Reshaping a minibinder for a bacterial HIT domain protein

Our target is a bacterial HIT domain-containing protein, possibly one domain of it: MDTLFAPWRMEYLVGEKVDGCIFCKCSVRCDEFVLYDGKNVFVMMNKYPYVNGHLMIIPNRHVGKYEELTQVERIEIFNLLETAIKALRESLNPSGFNVGMNIGKAAGAGVEEHIHLHVIPRWEGDTNFMSVVGNVRVIPEDVETTAAKLAPLFKKYHREGR

We start from this 72-residue minibinder: GAKVSLQMNINIDAKGDINGKVILKDDRPDYPSNKEIEKQIKKLQEEFSKAKSLDEFYKLFDRIVALAQKLQ

Backbone model:
Amino acid sequence: MDTLFAPWRMEYLVGEKVDGCIFCKCSVRCDEFVLYDGKNVFVMMNKYPYVNGHLMIIPNRHVGKYEELTQVERIEIFNLLETAIKALRESLNPSGFNVGMNIGKAAGAGVEEHIHLHVIPRWEGDTNFMSVVGNVRVIPEDVETTAAKLAPLFKKYHREGR
Amino acid sequence: GAKVSLQMNINIDAKGDINGKVILKDDRPDYPSNKEIEKQIKKLQEEFSKAKSLDEFYKLFDRIVALAQKLQ
Repeated sequence: MDTLFAPWRMEYLVGEKVDGCIFCKCSVRCDEFVLYDGKNVFVMMNKYPYVNGHLMIIPNRHVGKYEELTQVERIEIFNLLETAIKALRESLNPSGFNVGMNIGKAAGAGVEEHIHLHVIPRWEGDTNFMSVVGNVRVIPEDVETTAAKLAPLFKKYHREGR
Repeated sequence: GAKVSLQMNINIDAKGDINGKVILKDDRPDYPSNKEIEKQIKKLQEEFSKAKSLDEFYKLFDRIVALAQKLQ
């Protein structure tokens, strides 16, 4: 089985220890969670999202320090952010977005050392009912189905070559 | 060891208003040599909080990171 290591995919692995960076593995091997395979940057779904449509924009190279990103990589990351917002709006119709990146003190091996930008769609309830019920946002669709809807929209909206 | 880190957050709300924030965390003792750089970072953080487009956010963030690299 030719699979990438991740906690949510452990049943696909041949028992190798998680020693490397999951994002490095995802940048080489296409799977159903990769939404876009760009020249220097790829986009993938978070398999265990806080909310539906939580995705990440990730340089192909293992870069742990922002200053080591090339200008081309940085521009591609933010162009894909614009594309991701358009794709998420069309597919999931969220009320808004939270976008974030942590930089500087990447503390060790693994996912946290590989720089990535989080894009988190939000569904702000227009009523106090949702906040009172105390429900964490219910994810109404599995991640694979959401990825299948989003992947074509990245090709539709991406400005590669512009 | 002593650490400096940056956190960038951009929120796009239901009205379409965009708000951004960069948080600098510096757990190290104060160094007098950092004062001018920290002053410049603070100015750019304020500009970041006033920016209204993704293009402005990434350009300002690049400048903040470049200055943060100069901290001791």

The site has two parts. The binder's first strand pairs with the target strand running from Ser95 to Ile103, while its second helix lies against the target's helical face around Tyr66, Arg74, Phe78 and Leu81. Every structure and outcome here is computed, and none is measured.

We begin with glutamine in place of Leu6 and valine in place of Ile10. These binder residues make backbone hydrogen bonds to the target's Ile103 and Val99 respectively, and Leu6 also rests against Ile103. The result is a far looser predicted binder than the starting design. No reliable pose emerges; glutamine may be too polar for that greasy contact.

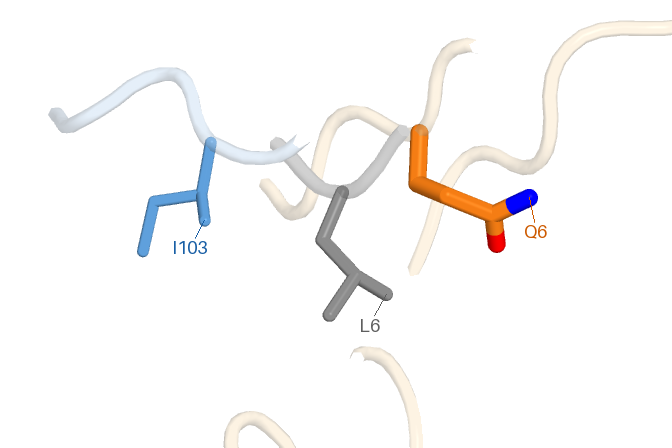
Glutamine in place of Leu6, overlaid on the earlier pose near Ile103, with the old side chain gray, the new orange and target residues blue. The close-ups each come from a single predicted structure, whose polar contacts are dashed; the description keeps to bonds found in a majority of the models.

Round two puts leucine in place of Ser5, which touches the target's Gly104 and Lys105, and arginine in place of Leu54, which touches its Leu81. Predicted binding goes down. The placement is uncertain, though a charge beside Leu81 could be costly.

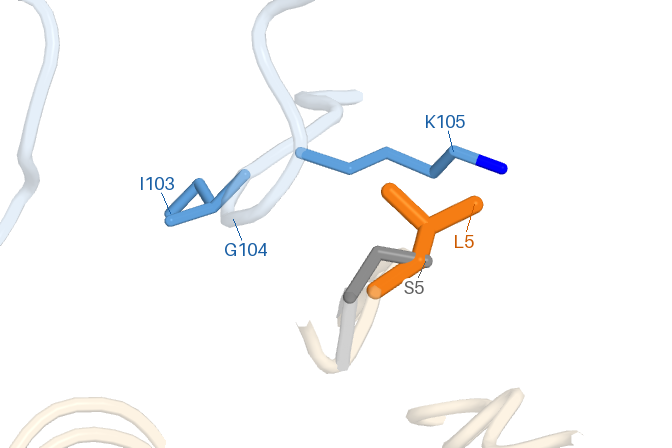
Leucine in place of Ser5, overlaid on the earlier pose near Ile103, Gly104 and Lys105.

Next come isoleucine in place of Leu6, against the target's Ile103, and serine in place of Asp26, which has no lasting target contact. Together they increase predicted affinity, and we keep both. Ile6 retains leucine's contacts and Ser26 gains none, so the contacts leave the improvement unexplained.

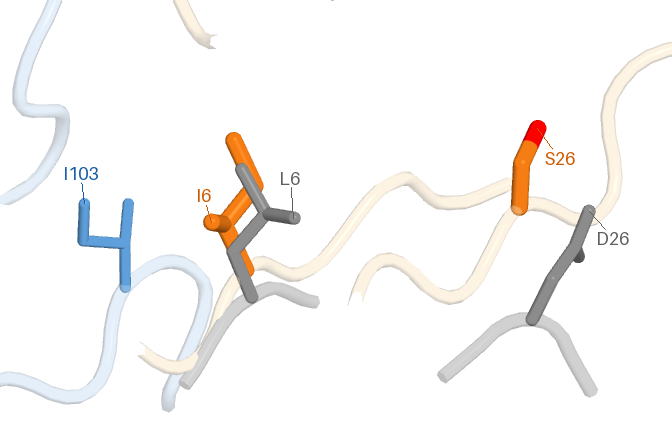
Isoleucine in place of Leu6 and serine in place of Asp26, with target Ile103.

Round four tries isoleucine in place of Lys3, tyrosine in place of Asn9, lysine in place of Ile10 and methionine in place of Phe61. Lys3 has no stable contact, Asn9 grazes the target's Val99 and Gly100, Ile10 pairs with Val99, and Phe61 lies against its Tyr66 and Ile103. The computed verdict is a large loss. No dependable pose remains, and lysine may suit the nonpolar surroundings of Val99 poorly.

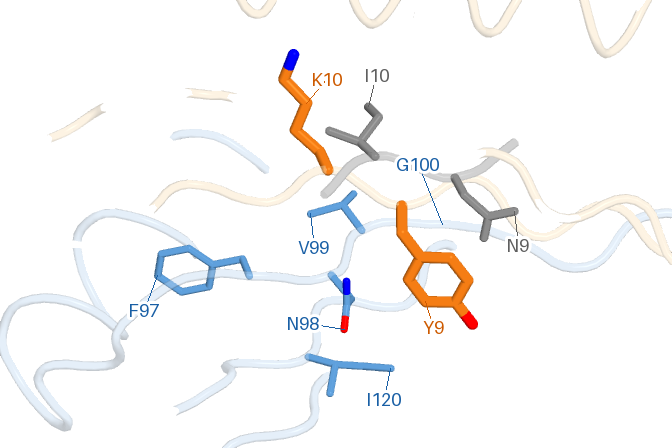
Lysine in place of Ile10 and tyrosine in place of Asn9, near the target strand from Phe97 to Gly100.

Now take glutamate in place of Ser5, currently skimming the target's Ile103 and Gly104, and proline in place of Phe61. Predicted binding worsens. Glu5 makes little contact, Pro61 reaches Tyr66 but not Ile103, and binder Asp55 sits near the like-charged target Glu82. Proline, lacking a backbone amide hydrogen, may also strain the helix.

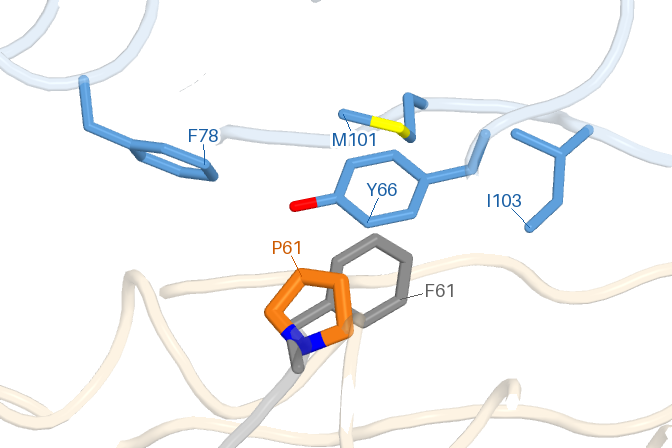
Proline in place of Phe61, with target Tyr66, Phe78, Met101 and Ile103.

Round six has histidine in place of Ile6, glutamine in place of Leu54 and glutamate in place of Phe61, whose partners are the target's Ile103, Leu81 and Tyr66. The combination is predicted to disfavor binding strongly. No trustworthy pose appears, plausibly because nonpolar contacts turn polar all at once.

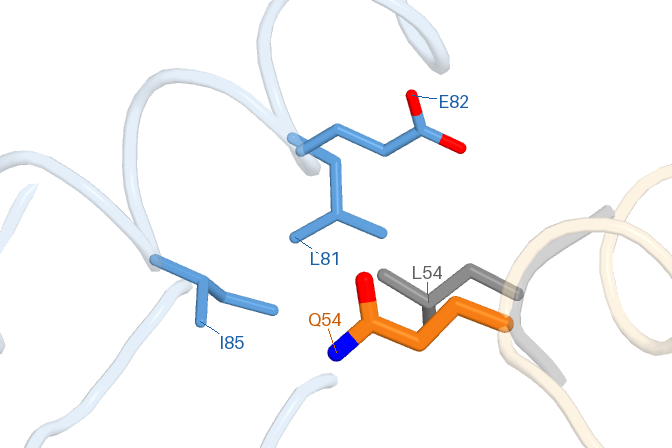
Glutamine in place of Leu54, overlaid on the earlier pose near Leu81, Glu82 and Ile85.

Round seven revisits those positions with valine in place of Ile6, glutamine in place of Leu54 and tyrosine in place of Phe61, adding leucine in place of Asn11, which hydrogen-bonds to the target's Asn98. This is a much looser predicted binder than the best design so far. Its pose is unresolved. Leucine cannot make asparagine's side-chain bond, but no single change can be blamed.

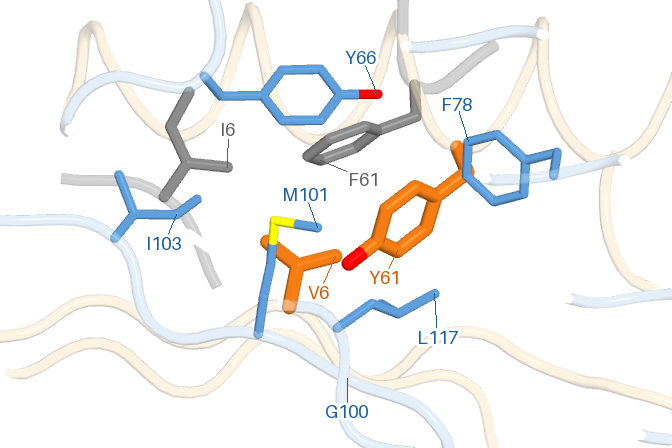
Tyrosine in place of Phe61 and valine in place of Ile6, with target Tyr66, Phe78, Met101 and Ile103.

Next we have phenylalanine in place of Gln7, glycine in place of Leu54 and serine in place of Val65. On the target, Gln7 hydrogen-bonds to Asn102, Leu54 meets Leu81, and Val65 meets Tyr66 and Glu67. Predicted binding goes up, and all three carry forward. The strand slips by two residues, pairing binder Ile6 with target Met101 and binder Met8 with target Val99. Phe7 makes only glancing contact, Ser65 keeps Tyr66, and Gly54's backbone bonds to Glu82. Perhaps glycine lets the helix approach more closely.

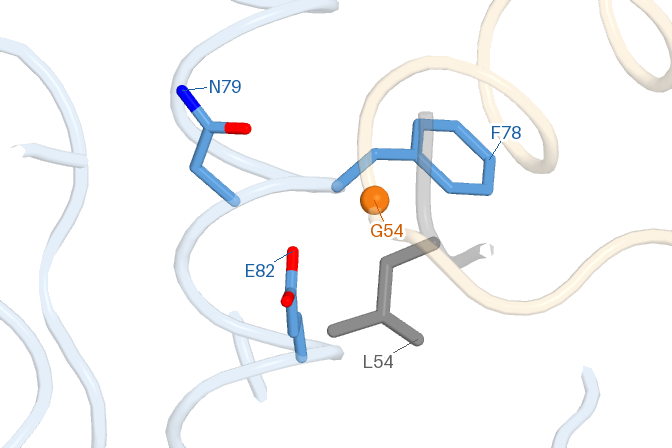
Glycine in place of Leu54, with the old binder overlaid on the new pose near Phe78, Asn79 and Glu82.

Round nine brings histidine in place of Val4, leucine in place of Ile6, tyrosine in place of Phe7 and phenylalanine in place of Tyr58. Val4 and Phe7 brush the target strand, Ile6 pairs with its Met101, and Tyr58 bonds to its Gln71 while covering Arg74, Ile75 and Phe78. Predicted affinity falls sharply. The original strand pairing returns, Tyr7 meets Asn102, and Phe58 moves to Tyr66, Phe78 and Leu81. Losing Tyr58's hydroxyl might matter in the slipped pose, but the cause is unclear.

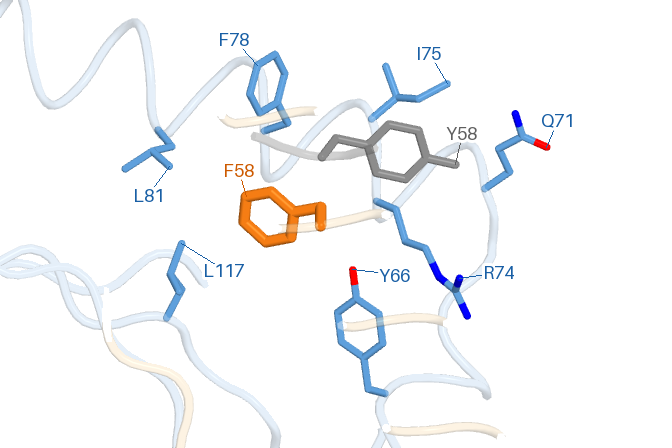
Phenylalanine in place of Tyr58, with target Tyr66, Gln71, Phe78 and Leu81.

Round ten puts leucine in place of Gly54, which bonds to the target's Glu82, and glutamine in place of Tyr58, the partner of its Gln71. The computed verdict is a gain, and both stay. The strand slides back, Leu54 contacts the target's Leu81 and Glu82, and Gln58 lies on its Ile75 and Phe78. Leucine's restored packing and a slimmer neighbor probably suit this pose together.

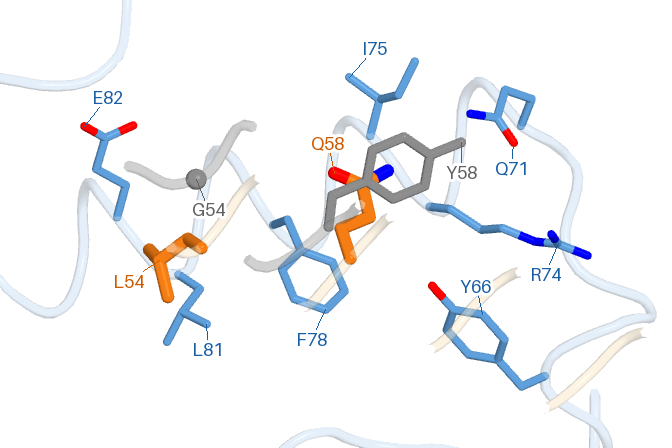
Glutamine in place of Tyr58 and leucine in place of Gly54, with target Ile75, Phe78, Leu81 and Glu82.

Now consider alanine in place of Phe61, against the target's Tyr66 and Ile103, and serine in place of Gln69, against its Glu67. Predicted binding worsens greatly. Ser69 still touches Glu67, but Ala61 loses Ile103. New bonds elsewhere, including binder Val4 to target Lys105, apparently cannot make up for the missing ring.

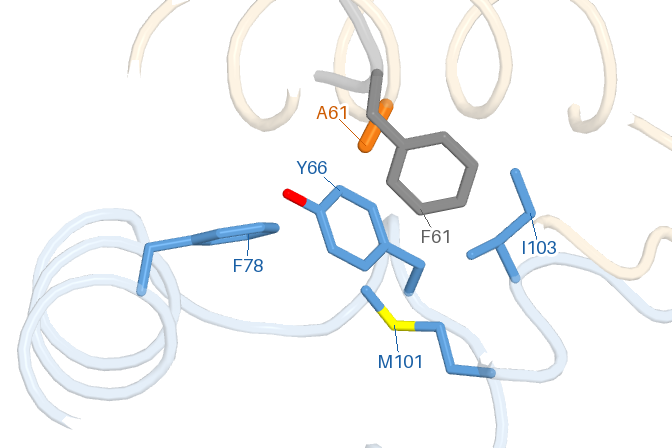
Alanine in place of Phe61, with target Tyr66, Phe78, Met101 and Ile103.

Round twelve tries glutamine in place of Phe7, phenylalanine in place of Asn9, isoleucine in place of Leu24 and valine in place of Ser65. On the target, Phe7 touches Asn102, Asn9 bonds to Asn98 and Val99, Leu24 has no regular partner, and Ser65 touches Tyr66. The set is predicted to favor binding and carries forward. Gln7 regains its bond to Asn102, and Val65 adds Glu67. Phe9 only brushes Val99 and Ile24 stays clear, while binder Asn11 now bonds to Phe97 and Asn98. These contacts may jointly outweigh the bonds Asn9 made.

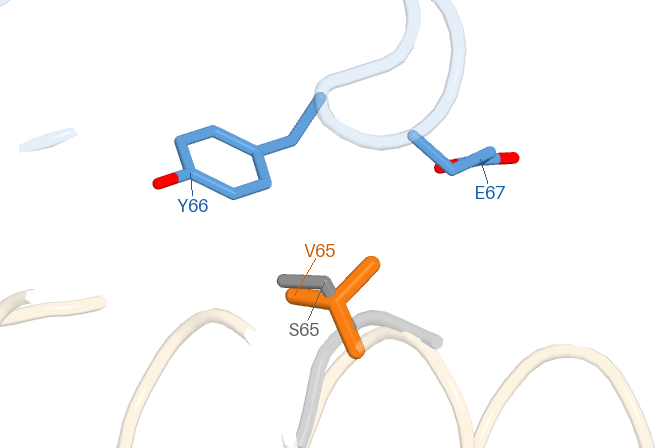
Valine in place of Ser65, with target Tyr66 and Glu67.

Next come methionine in place of Leu54, against the target's Leu81 and Glu82, and valine in place of Phe61, against its Tyr66 and Ile103. This makes a looser predicted binder. Met54 adds Phe78, but Val61 misses Ile103, as proline and alanine did, suggesting it is too short.

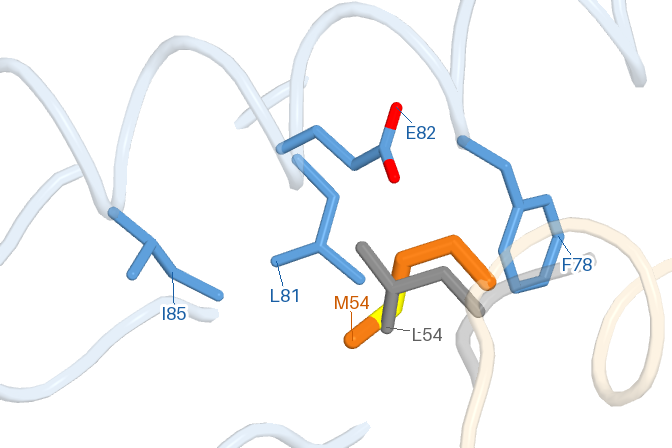
Methionine in place of Leu54, with target Phe78, Leu81, Glu82 and Ile85.

Round fourteen has arginine in place of Gln58, on the target's Ile75 and Phe78, and methionine in place of Gln69, which bonds to its Glu67. Predicted binding is about flat, so neither is kept. Arg58 also reaches Arg74, while Met69 touches Glu67 without bonding. Long, flexible side chains seem tolerated here.

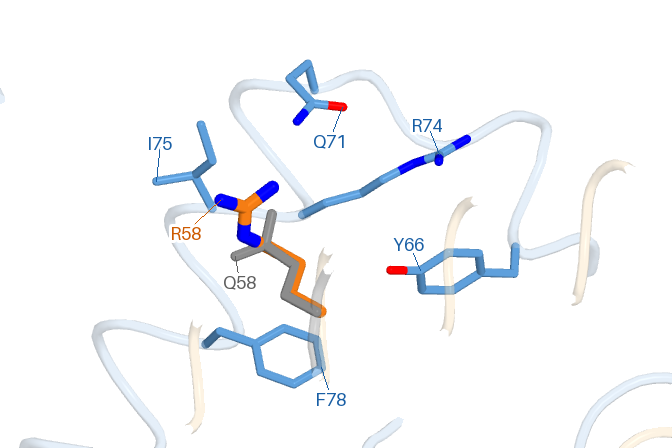
Arginine in place of Gln58, with target Arg74, Ile75 and Phe78.

Then we try tryptophan in place of Val4 and valine in place of Ser5, both grazing the target from Ile103 to Lys105, with tyrosine in place of Ile10, paired with its Val99. Predicted affinity drops steeply. Trp4 and Val5 remain peripheral and Tyr10 keeps the backbone bond, but binder Gln58 loses Ile75 and binder Val65 loses Glu67. The extra bulk may displace the helix.

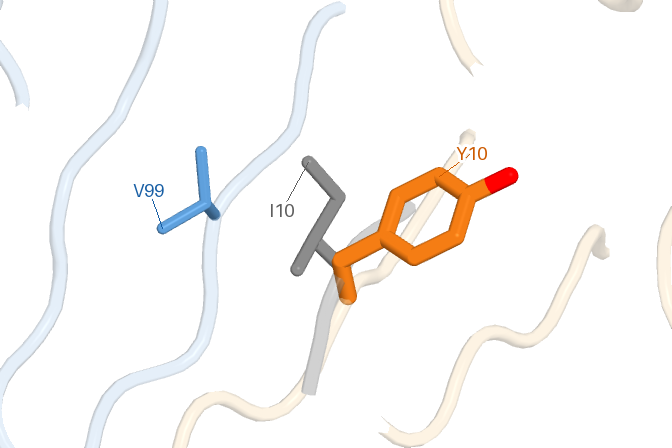
Tyrosine in place of Ile10, with target Val99.

Round sixteen puts methionine in place of Gln7, bonded to the target's Asn102, and leucine in place of Ile10, paired with its Val99. The computed verdict is roughly neutral, and we keep neither. Met7 loses its bond, while Leu10 keeps the pairing and adds packing against Val99, so the effects may cancel.

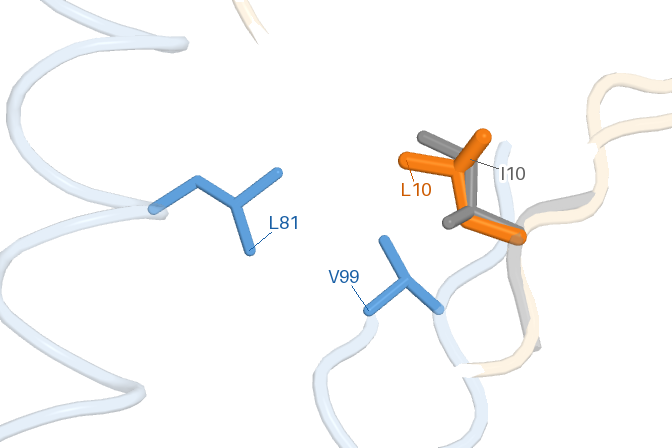
Leucine in place of Ile10, with target Leu81 and Val99.

Round seventeen tries glutamate in place of Gln40 and alanine in place of Ser49, both in the binder's first helix and without lasting target contact. Predicted binding holds about steady, and neither is adopted. The new residues also stay clear of the target, which probably explains why.

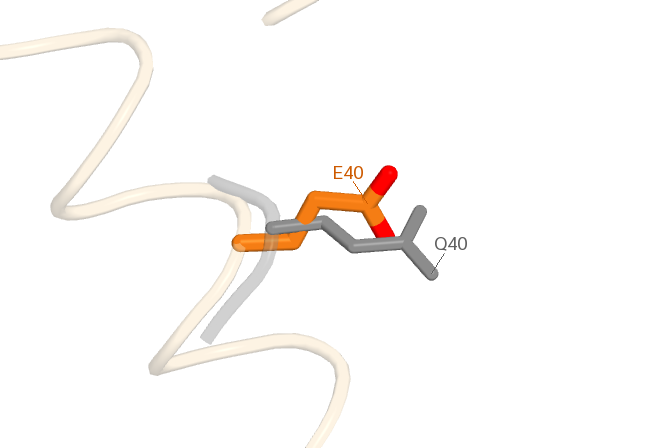
Glutamate in place of Gln40, with no target residue close enough to draw.

The best design overall comes from round twelve. It has a confidently modeled interface, is predicted to bind far better than the start, and differs from it by Ile6, Phe9, Ile24, Ser26 and Gln58: GAKVSIQMFINIDAKGDINGKVIIKSDRPDYPSNKEIEKQIKKLQEEFSKAKSLDEFQKLFDRIVALAQKLQ

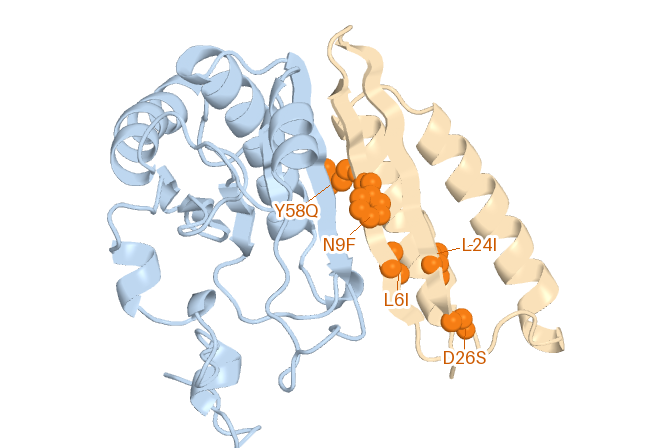
The final complex, target pale blue and binder pale orange, with side chains that differ from the start as orange spheres.

So what does this target want? The predictions favor a strand whose positions 6, 8, 10 and 12 pair with the target's Ile103, Met101, Val99 and Phe97. Those binder positions suit nonpolar side chains: isoleucine at 6 and 12, methionine at 8, and isoleucine or leucine at 10. Between them, the binder's Gln7 and Asn11 offer amides to the target's Asn102 and Asn98.

On the helix, the predictions favor Phe61 spanning the target's Tyr66 and Ile103, Leu54 against its Leu81, and a flexible side chain at 58 over its Phe78. The binder's Asp62 forms a salt bridge with target Arg74, while its Val65 and Gln69 cover the target's Tyr66 and Glu67.

They argue against replacing Phe61, putting polar side chains at 6 or 54, or putting charged, smaller or aromatic ones at 10. Since the changes always came in groups, each of these preferences remains an inference.